# Varying a nanobody against a helix-hairpin-helix protein

The target is a helix-hairpin-helix DNA-binding motif class 1 domain-containing protein from Gammaproteobacteria.

Target sequence: MKQLLTCLMFALSLVLAPTAWSADDSATPEAAQAQTIQVNINTADAKTLAEKLEGVGPSKAAAIIEYRDDHGAFRAPDDLIKVKGIGSATLKKNRDRIKV

Starting nanobody, numbered sequentially like the target: EVQLVESGGGLVQPGGSLRLSCAASGFEFFNYFMSWVRQAPGKGLEWIGRISLLGKTIYNPSLKSLVTISRDNSKNTLYLQMNSLRAEDTATYYCARGPDTGGPAGIGIEGLDYWGQGTTVTVSS

The predicted pose of the binder on its target:
Amino acid sequence: MKQLLTCLMFALSLVLAPTAWSADDSATPEAAQAQTIQVNINTADAKTLAEKLEGVGPSKAAAIIEYRDDHGAFRAPDDLIKVKGIGSATLKKNRDRIKV
Amino acid sequence: EVQLVESGGGLVQPGGSLRLSCAASGFEFFNYFMSWVRQAPGKGLEWIGRISLLGKTIYNPSLKSLVTISRDNSKNTLYLQMNSLRAEDTATYYCARGPDTGGPAGIGIEGLDYWGQGTTVTVSS
């Protein structure tokens, strides 16, 4: 009776510890934030491109639009580098923010 | 409110030149493909060409030698230069805004969403 009550008290604290495994660690604000900032470079207009992409102003946004008009849809996010005025630094800043 | 106002039409002699202007307001002109379209009396619409955000042009092949489209984004103005005009170039000339800003522009009149009232060009001796 006394030994069983002591084991139940420790088992109860272990059960509470496993529940902490849970949702708190799996829902980091930075991961959720990165997932909510996605720009489709094939469908976004010039205004959206300039507003959402770092290092992309009105002129670079227009160059993205012109590239996809000339060459068709981008096949992968990394193809953004092919646009005049978009370098590796700009692509790297935005790589997790863009999709096709 | 989106507005497109063409000007510069009038009477011109055969072989002459004319420059049409289209003043744009009520939208961010820089963000749009723009087109010129014409309609001769009793005829259907004829697409002349389009110009991209950065000034790249595509023309109707049958008109390519007669026309040059340009834009001045600082003045929100679209231009049509016409040279070596003939009587068959008599028409109403329309400025038109390209399709949805989020998509690539088409070729032709499909997807032109706002049109000016037009300016009339008459080529006659």
């Amino acid at each position: 009776m006394k030994q069983l009550l002591t084991c139940l008290m420790f088992a109860l604290s272990l059960v509470l510890a496993p529940t902490a495994w849970s949702a708190d660690d799996s829902a980091t604000p930075e991961a959720a934030q990165a997932q909510t900032i996605q720009v489709n470079i094939n469908t976004a207009d010039a205004k959206t491109l300039a507003e959402k992409l770092e290092g992309v102003g009105p002129s670079k946004a227009a160059a993205i639009i012109e590239y996809r008009d000339d060459h068709g849809a981008f096949r992968a996010p990394d193809d953004l580098i092919k646009v005049k005025g978009i370098g590796s630094a700009t692509l790297k800043k935005n790589r997790d923010r863009i999709k096709v | 409110e989106v507005q497109l106002v063409e000007s510069g039409g009038g009477l011109v002699q055969p072989g002459g030149s004319l420059r049409l202007s289209c003043a744009a307001s009520g939208f961010e002109f820089f963000n749009y493909f723009m087109s010129w379209v014409r309609q001769a009396p009793g005829k259907g619409l004829e697409w002349i060409g389009r110009i991209s955000l950065l000034g790249k042009t595509i023309y109707n092949p049958s008109l390519k030698s007669l026309v040059t489209i340009s834009r001045d984004n600082s003045k929100n103005t679209l231009y049509l230069q016409m040279n070596s005009l003939r009587a068959e170039d008599t028409a109403t000339y329309y400025c038109a805004r390209g399709p949805d800003t989020g998509g690539p522009a088409g070729i032709g009149i499909e997807g032109l969403d706002y049109w000016g009232q037009g300016t009339t060009v008459t080529v006659s001796s």

All structures and all shifts in binding described here come from computation, not experiment.

## L53D + L54G

What happens when two neighbouring CDR2 leucines become aspartate and glycine?

Result: The variant comes out behind the starting design in the prediction. Binder L53 rests against A62 and I65 on a target helix, while binder L54 covers the target's A62, A63 and E66 and makes a backbone hydrogen bond to E66. The variant has no reliable placement. Losing nonpolar surface and adding negative charge beside an acidic helix could both hurt.

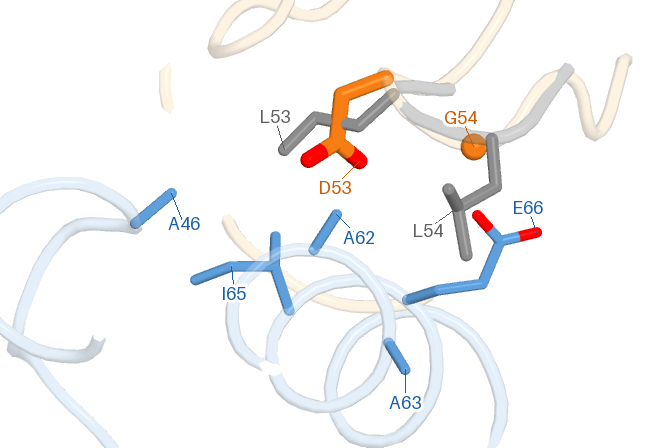
L53D + L54G overlaid on the earlier pose, with old side chains gray, new ones orange, and target A46, A62, A63, I65 and E66 blue. These views use one predicted model apiece and draw its polar contacts as dashes; only those that persist from model to model count as bonds in the text.

## T101V + G103V

How do two valines fare in CDR3?

Result: The prediction puts them behind, so the start remains the incumbent, the best design so far. Binder T101 touches target D45, and binder G103 grazes target T43 and R68. The valines' contacts are uncertain. One removes a hydroxyl beside a charged residue and the other restricts the backbone, and either might matter.

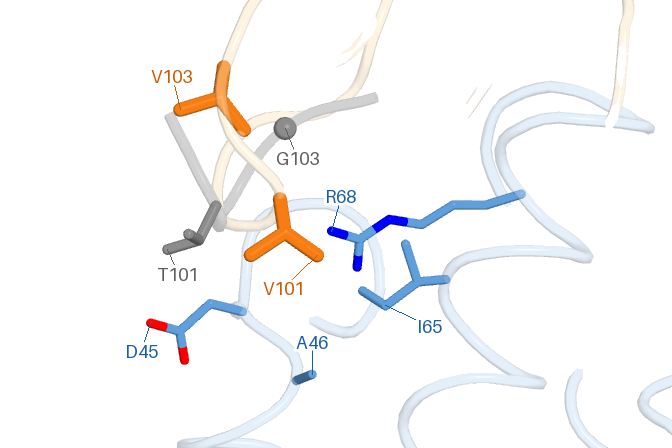
T101V + G103V with target D45, A46, I65 and R68.

## L53I + A105V

What if the CDR2 leucine becomes its isomer, and a CDR3 alanine grows to valine?

Result: This pair also comes out behind in the prediction. In the incumbent, L53 meets target A62 and I65, while binder A105 only brushes target D69. The variant cannot be placed with confidence. Isoleucine branches closer to the backbone than leucine, so it may fit the helix less well despite being similarly hydrophobic.

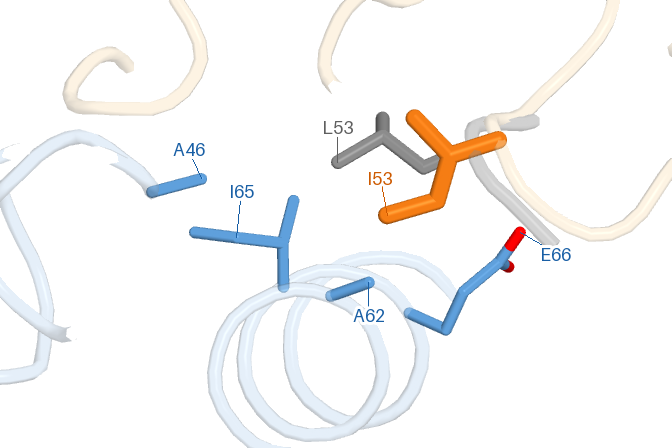
L53I with target A46, A62, I65 and E66.

## L53I + A105N

Does the answer change with a polar asparagine at binder position 105?

Result: No, the variant again falls behind the incumbent in the prediction. No dependable pose shows what becomes of the contacts with target A62, I65 and D69. As the shared edit, L53I is the natural suspect, but it is never tried alone, and both replacements for binder A105 add bulk.

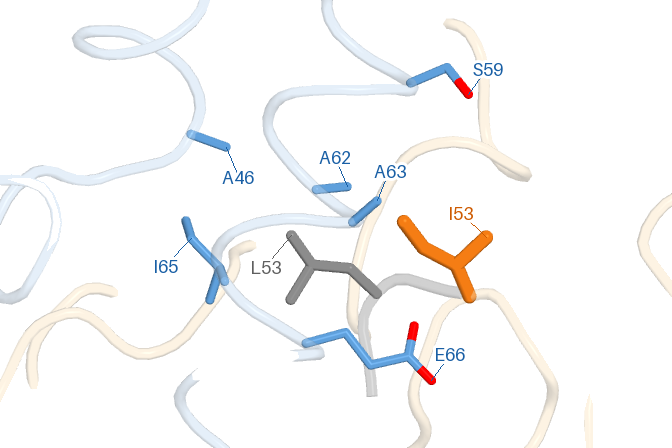
L53I with target A46, S59, A62, A63, I65 and E66.

## K56I

What does exchanging a CDR2 lysine for isoleucine do?

Result: The edit leaves the design behind in the prediction. Binder K56 lies against target D70 and forms a salt bridge with it. The variant's pose is unresolved, but isoleucine cannot pair with a carboxylate, so the lost charge is the likely cause.

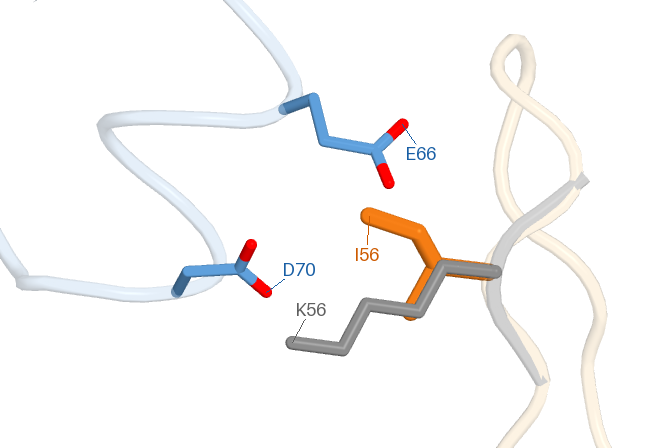
K56I overlaid on the earlier pose, beside target E66 and D70.

## S52R + T101Y

How does the design respond to larger side chains in CDR2 and CDR3?

Result: It comes out behind in the prediction, and the start is still the incumbent. Binder S52 hydrogen-bonds to target E66, and binder T101 sits against target D45. Arginine might seem a good partner for glutamate, yet no credible pose emerges. One or both sites may lack room.

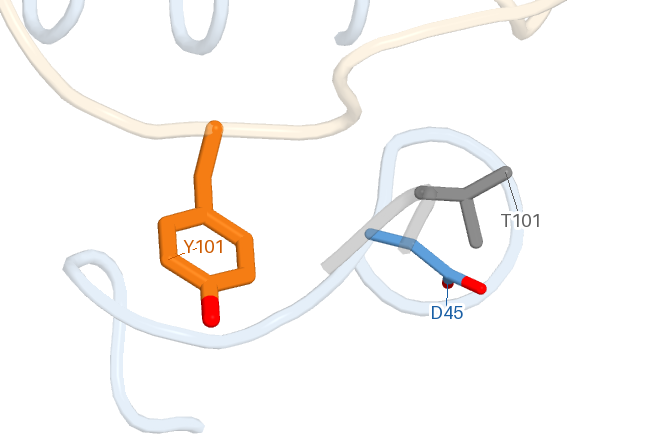
T101Y overlaid on the earlier pose, beside target D45.

## N31F + G106S

What comes of a phenylalanine in CDR1 together with a serine in CDR3?

Result: The variant comes out far ahead in the prediction, and both edits carry forward. Binder N31 touches only target A46, whereas F31 spans target A46, K47 and P58. Binder E28 also gains a salt bridge to target K47. Binder S106 skims target D69, where glycine had no lasting contact. The ring plausibly contributes more, since alanine, proline and the stem of lysine offer it nonpolar surface, but the edits are not tested separately.

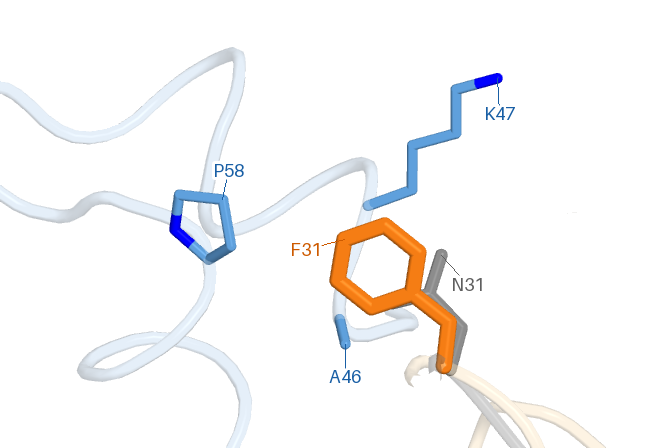
N31F with target A46, K47 and P58.

## E28Y + F33L

Suppose CDR1 gains a ring at one position and gives one up at another: how does it do?

Result: The prediction places it far behind the new incumbent. Tyrosine cannot reproduce binder E28's salt bridge to target K47, and leucine has less surface than binder F33 to lay against target I65 and D69. Without a trustworthy pose, either loss remains a possible explanation.

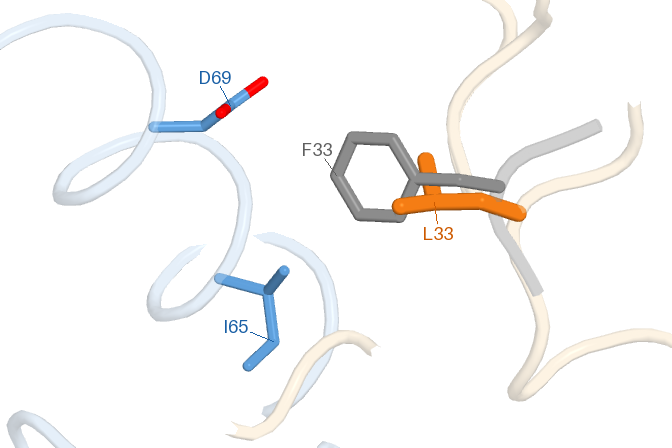
F33L with target I65 and D69.

## G103H

What is the effect of histidine in place of a CDR3 glycine?

Result: This variant moves ahead in the prediction and becomes the incumbent. Binder G103 has a backbone hydrogen bond to target D69, whereas H103 makes no persistent contact. Elsewhere, binder F31 reaches target A50, and binder T101 gains contact with target I65 and a hydrogen bond to the backbone of target A46. Binder F33 and D100 let go of target D69 and D45, respectively. The benefit therefore seems indirect, perhaps a resettling of the loop.

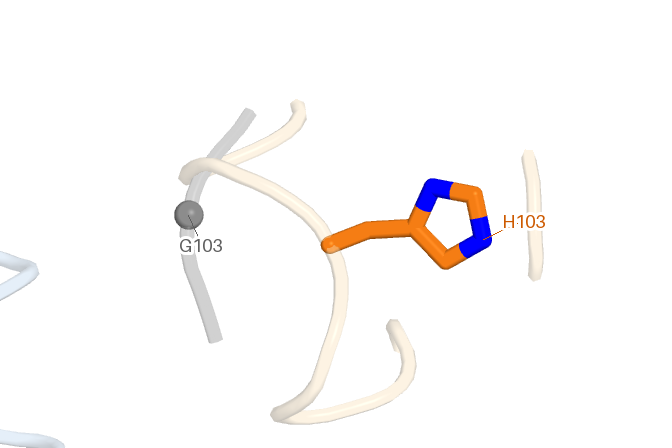
G103H, with the old binder overlaid on the new pose and no target residue near enough to draw.

## R50N + T101A

What follows from shortening a CDR2 arginine and a CDR3 threonine?

Result: The pair lands far behind in the prediction. Binder R50 forms a salt bridge with target D69. Binder T101 touches target D45 and I65, hydrogen-bonds to the backbone of target A46, and bonds through its own backbone to target R68. The new contacts cannot be assigned, but the missing charge and hydroxyl could weaken two loops' hold at once.

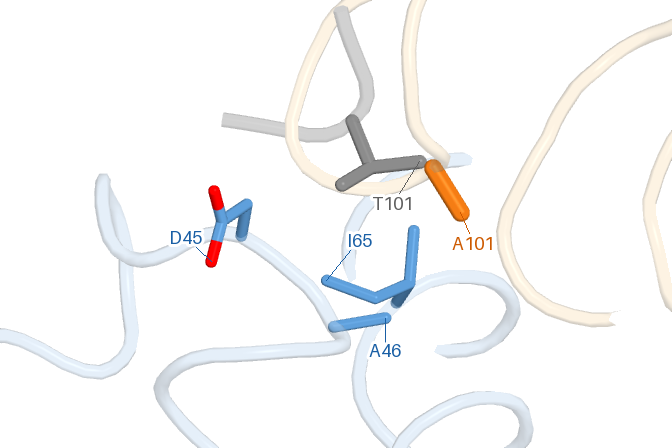
T101A with target D45, A46 and I65.

## F31Y + D100G

How does adding a hydroxyl to the CDR1 ring, while trimming a CDR3 aspartate to glycine, turn out?

Result: It comes out ahead in the prediction, and both edits are kept. Binder Y31 covers target A46, K47, A50 and P58 just as phenylalanine does. Binder D100 holds a negative charge near target D45, and G100 removes it while forming a backbone-to-backbone hydrogen bond with target A46. Binder F33 regains target D69, and binder T101 loses its links to target A46 and I65. Relief of repulsion is a reasonable reading, although the tyrosine may contribute.

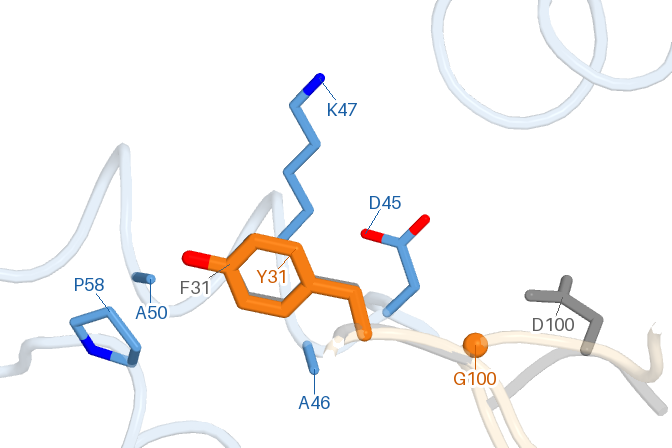
F31Y + D100G with target D45, A46, K47, A50 and P58, the old binder overlaid on the new pose.

## K56I + T101R

What if a positive charge leaves CDR2 and another appears in CDR3?

Result: The variant trails far behind the incumbent in the prediction. K56I again removes the partner of target D70, and a long arginine replaces the compact threonine that meets target D45 and R68. No convincing pose results. Any attraction between arginine and target D45 apparently fails to compensate.

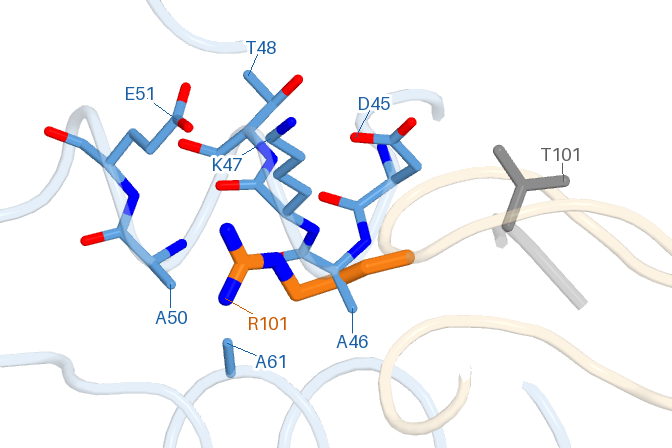
T101R overlaid on the earlier pose, with target residues including D45, A46, K47 and E51.

## H103G + Y114R

Where does CDR3 stand with its glycine restored and a tyrosine changed to arginine?

Result: The prediction puts this variant ahead, making it the incumbent. By this stage binder H103 has a backbone hydrogen bond to target D69, and glycine keeps it. Neither residue at binder position 114 steadily touches the target, so the contacts do not explain the gain. Histidine's earlier advantage may have depended on its neighbours, or R114 may outweigh its loss.

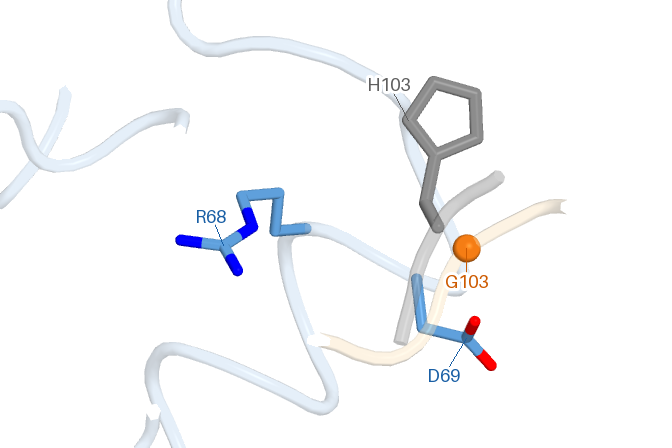
H103G with target R68 and D69.

## Y31E + S52Y

How do a glutamate in CDR1 and a tyrosine in CDR2 compare with the incumbent?

Result: They come out far behind in the prediction. Binder Y31 covers target A46, K47, A50 and P58, while binder S52 now only just reaches target E66. The variant's position is uncertain. Glutamate probably suits that largely nonpolar patch poorly despite the nearby lysine, and tyrosine may crowd position 52, as suspected for arginine.

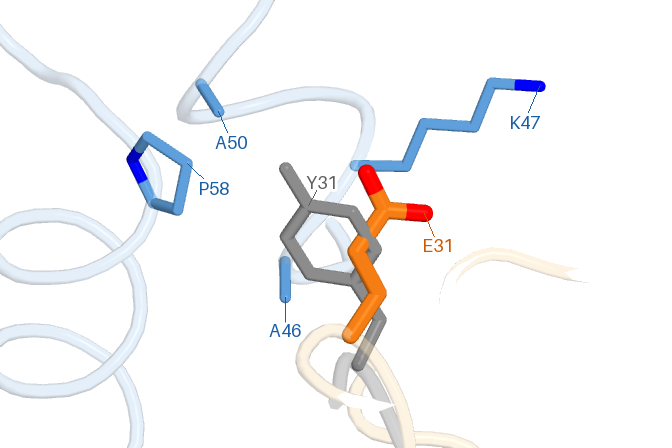
Y31E with target A46, K47, A50 and P58.

## Y31F + A105S

Does it matter if CDR1 loses a hydroxyl and CDR3 gains one?

Result: The prediction is about level, and the incumbent stays. Either ring at binder position 31 covers target A46, K47, A50 and P58, and neither alanine nor serine at binder position 105 holds a contact. This suggests that the ring matters more than its hydroxyl.

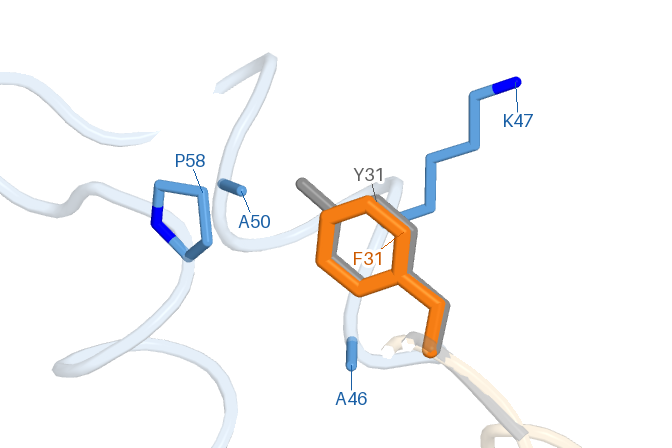
Y31F with target A46, K47, A50 and P58.

## F33R + G103H

What happens when a CDR1 phenylalanine becomes arginine and histidine returns to CDR3?

Result: The variant roughly ties in the prediction and is not carried forward. Binder R33 trades the ring's contacts with target I65 and D69 for a salt bridge to D69, while binder R50 loses its own bridge to that residue. The backbone bonds from binder positions 103 and 100 to target D69 and A46 disappear. Binder T101 regains target A46 and I65, and binder L54 exchanges target E66 for A63. Gains and losses appear to cancel.

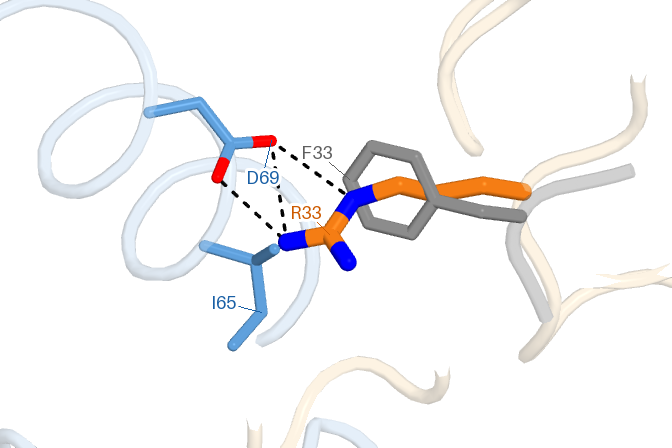
F33R with target I65 and D69.

## R50K + L53W

How does CDR2 take a different positive residue and a larger hydrophobic one?

Result: The design drops far behind in the prediction. Binder K50 keeps arginine's charge but not its salt bridge to target D69. Binder W53 touches only target A62, as leucine does in the incumbent, while binder F30, F33 and K56 lose their close fit with target A62, D69 and D70, respectively. Lysine may lack the reach, and tryptophan may wedge the surfaces apart.

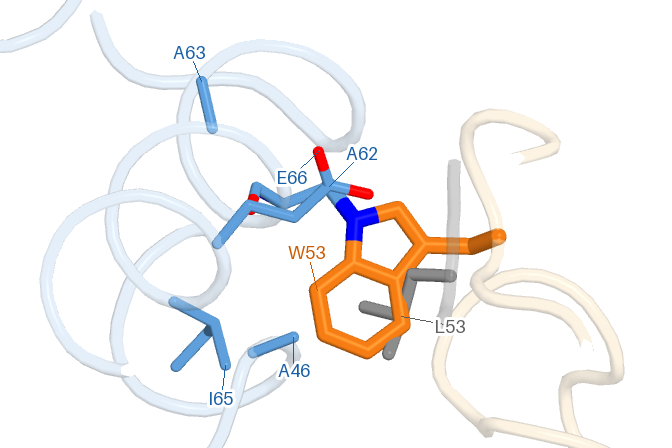
L53W with target A46, A62, A63, I65 and E66.

## The final design

The best design overall is the H103G + Y114R variant, which differs from the start by N31Y + D100G + G106S + Y114R. It comes out far ahead of the start in the prediction, with a confidently modelled interface.

Final sequence: EVQLVESGGGLVQPGGSLRLSCAASGFEFFYYFMSWVRQAPGKGLEWIGRISLLGKTIYNPSLKSLVTISRDNSKNTLYLQMNSLRAEDTATYYCARGPGTGGPASIGIEGLDRWGQGTTVTVSS

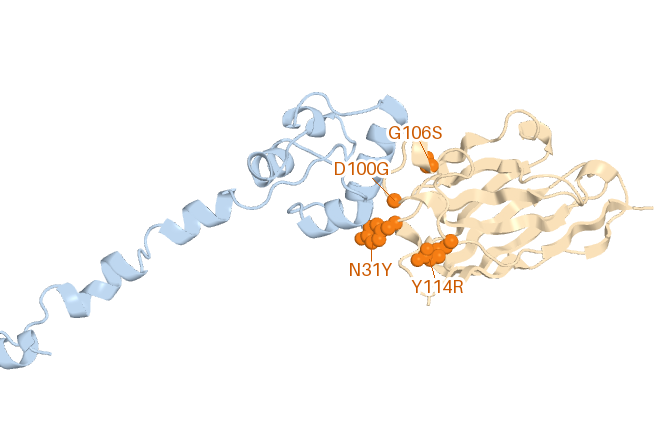
The whole final complex, with the target pale blue, the binder pale orange, and side chains that differ from the start as orange spheres.

## What this target wants from a binder

In CDR1, the predictions favor phenylalanine or tyrosine at position 31, over target A46, K47, A50 and P58. Around it, binder E28 pairs with target K47, binder F30 covers target P58 and A62, and binder F33 meets target I65 and D69.

In CDR2, they favor leucines at 53 and 54 against target A62, with binder R50 and K56 answering the negative charges of target D69 and D70. In CDR3, they favor compact G100 and T101, whose backbones bond to target A46 and R68. Binder position 103 accepts glycine or histidine, and S106 and R114 are retained without a clear role in contact.

The predictions argue against removing the salt bridges, placing an acid near target D45 or at binder position 31, and enlarging binder positions 52, 53 and 101. Because most edits come in pairs, these are inferences, and the case for keeping binder K56 is the most direct.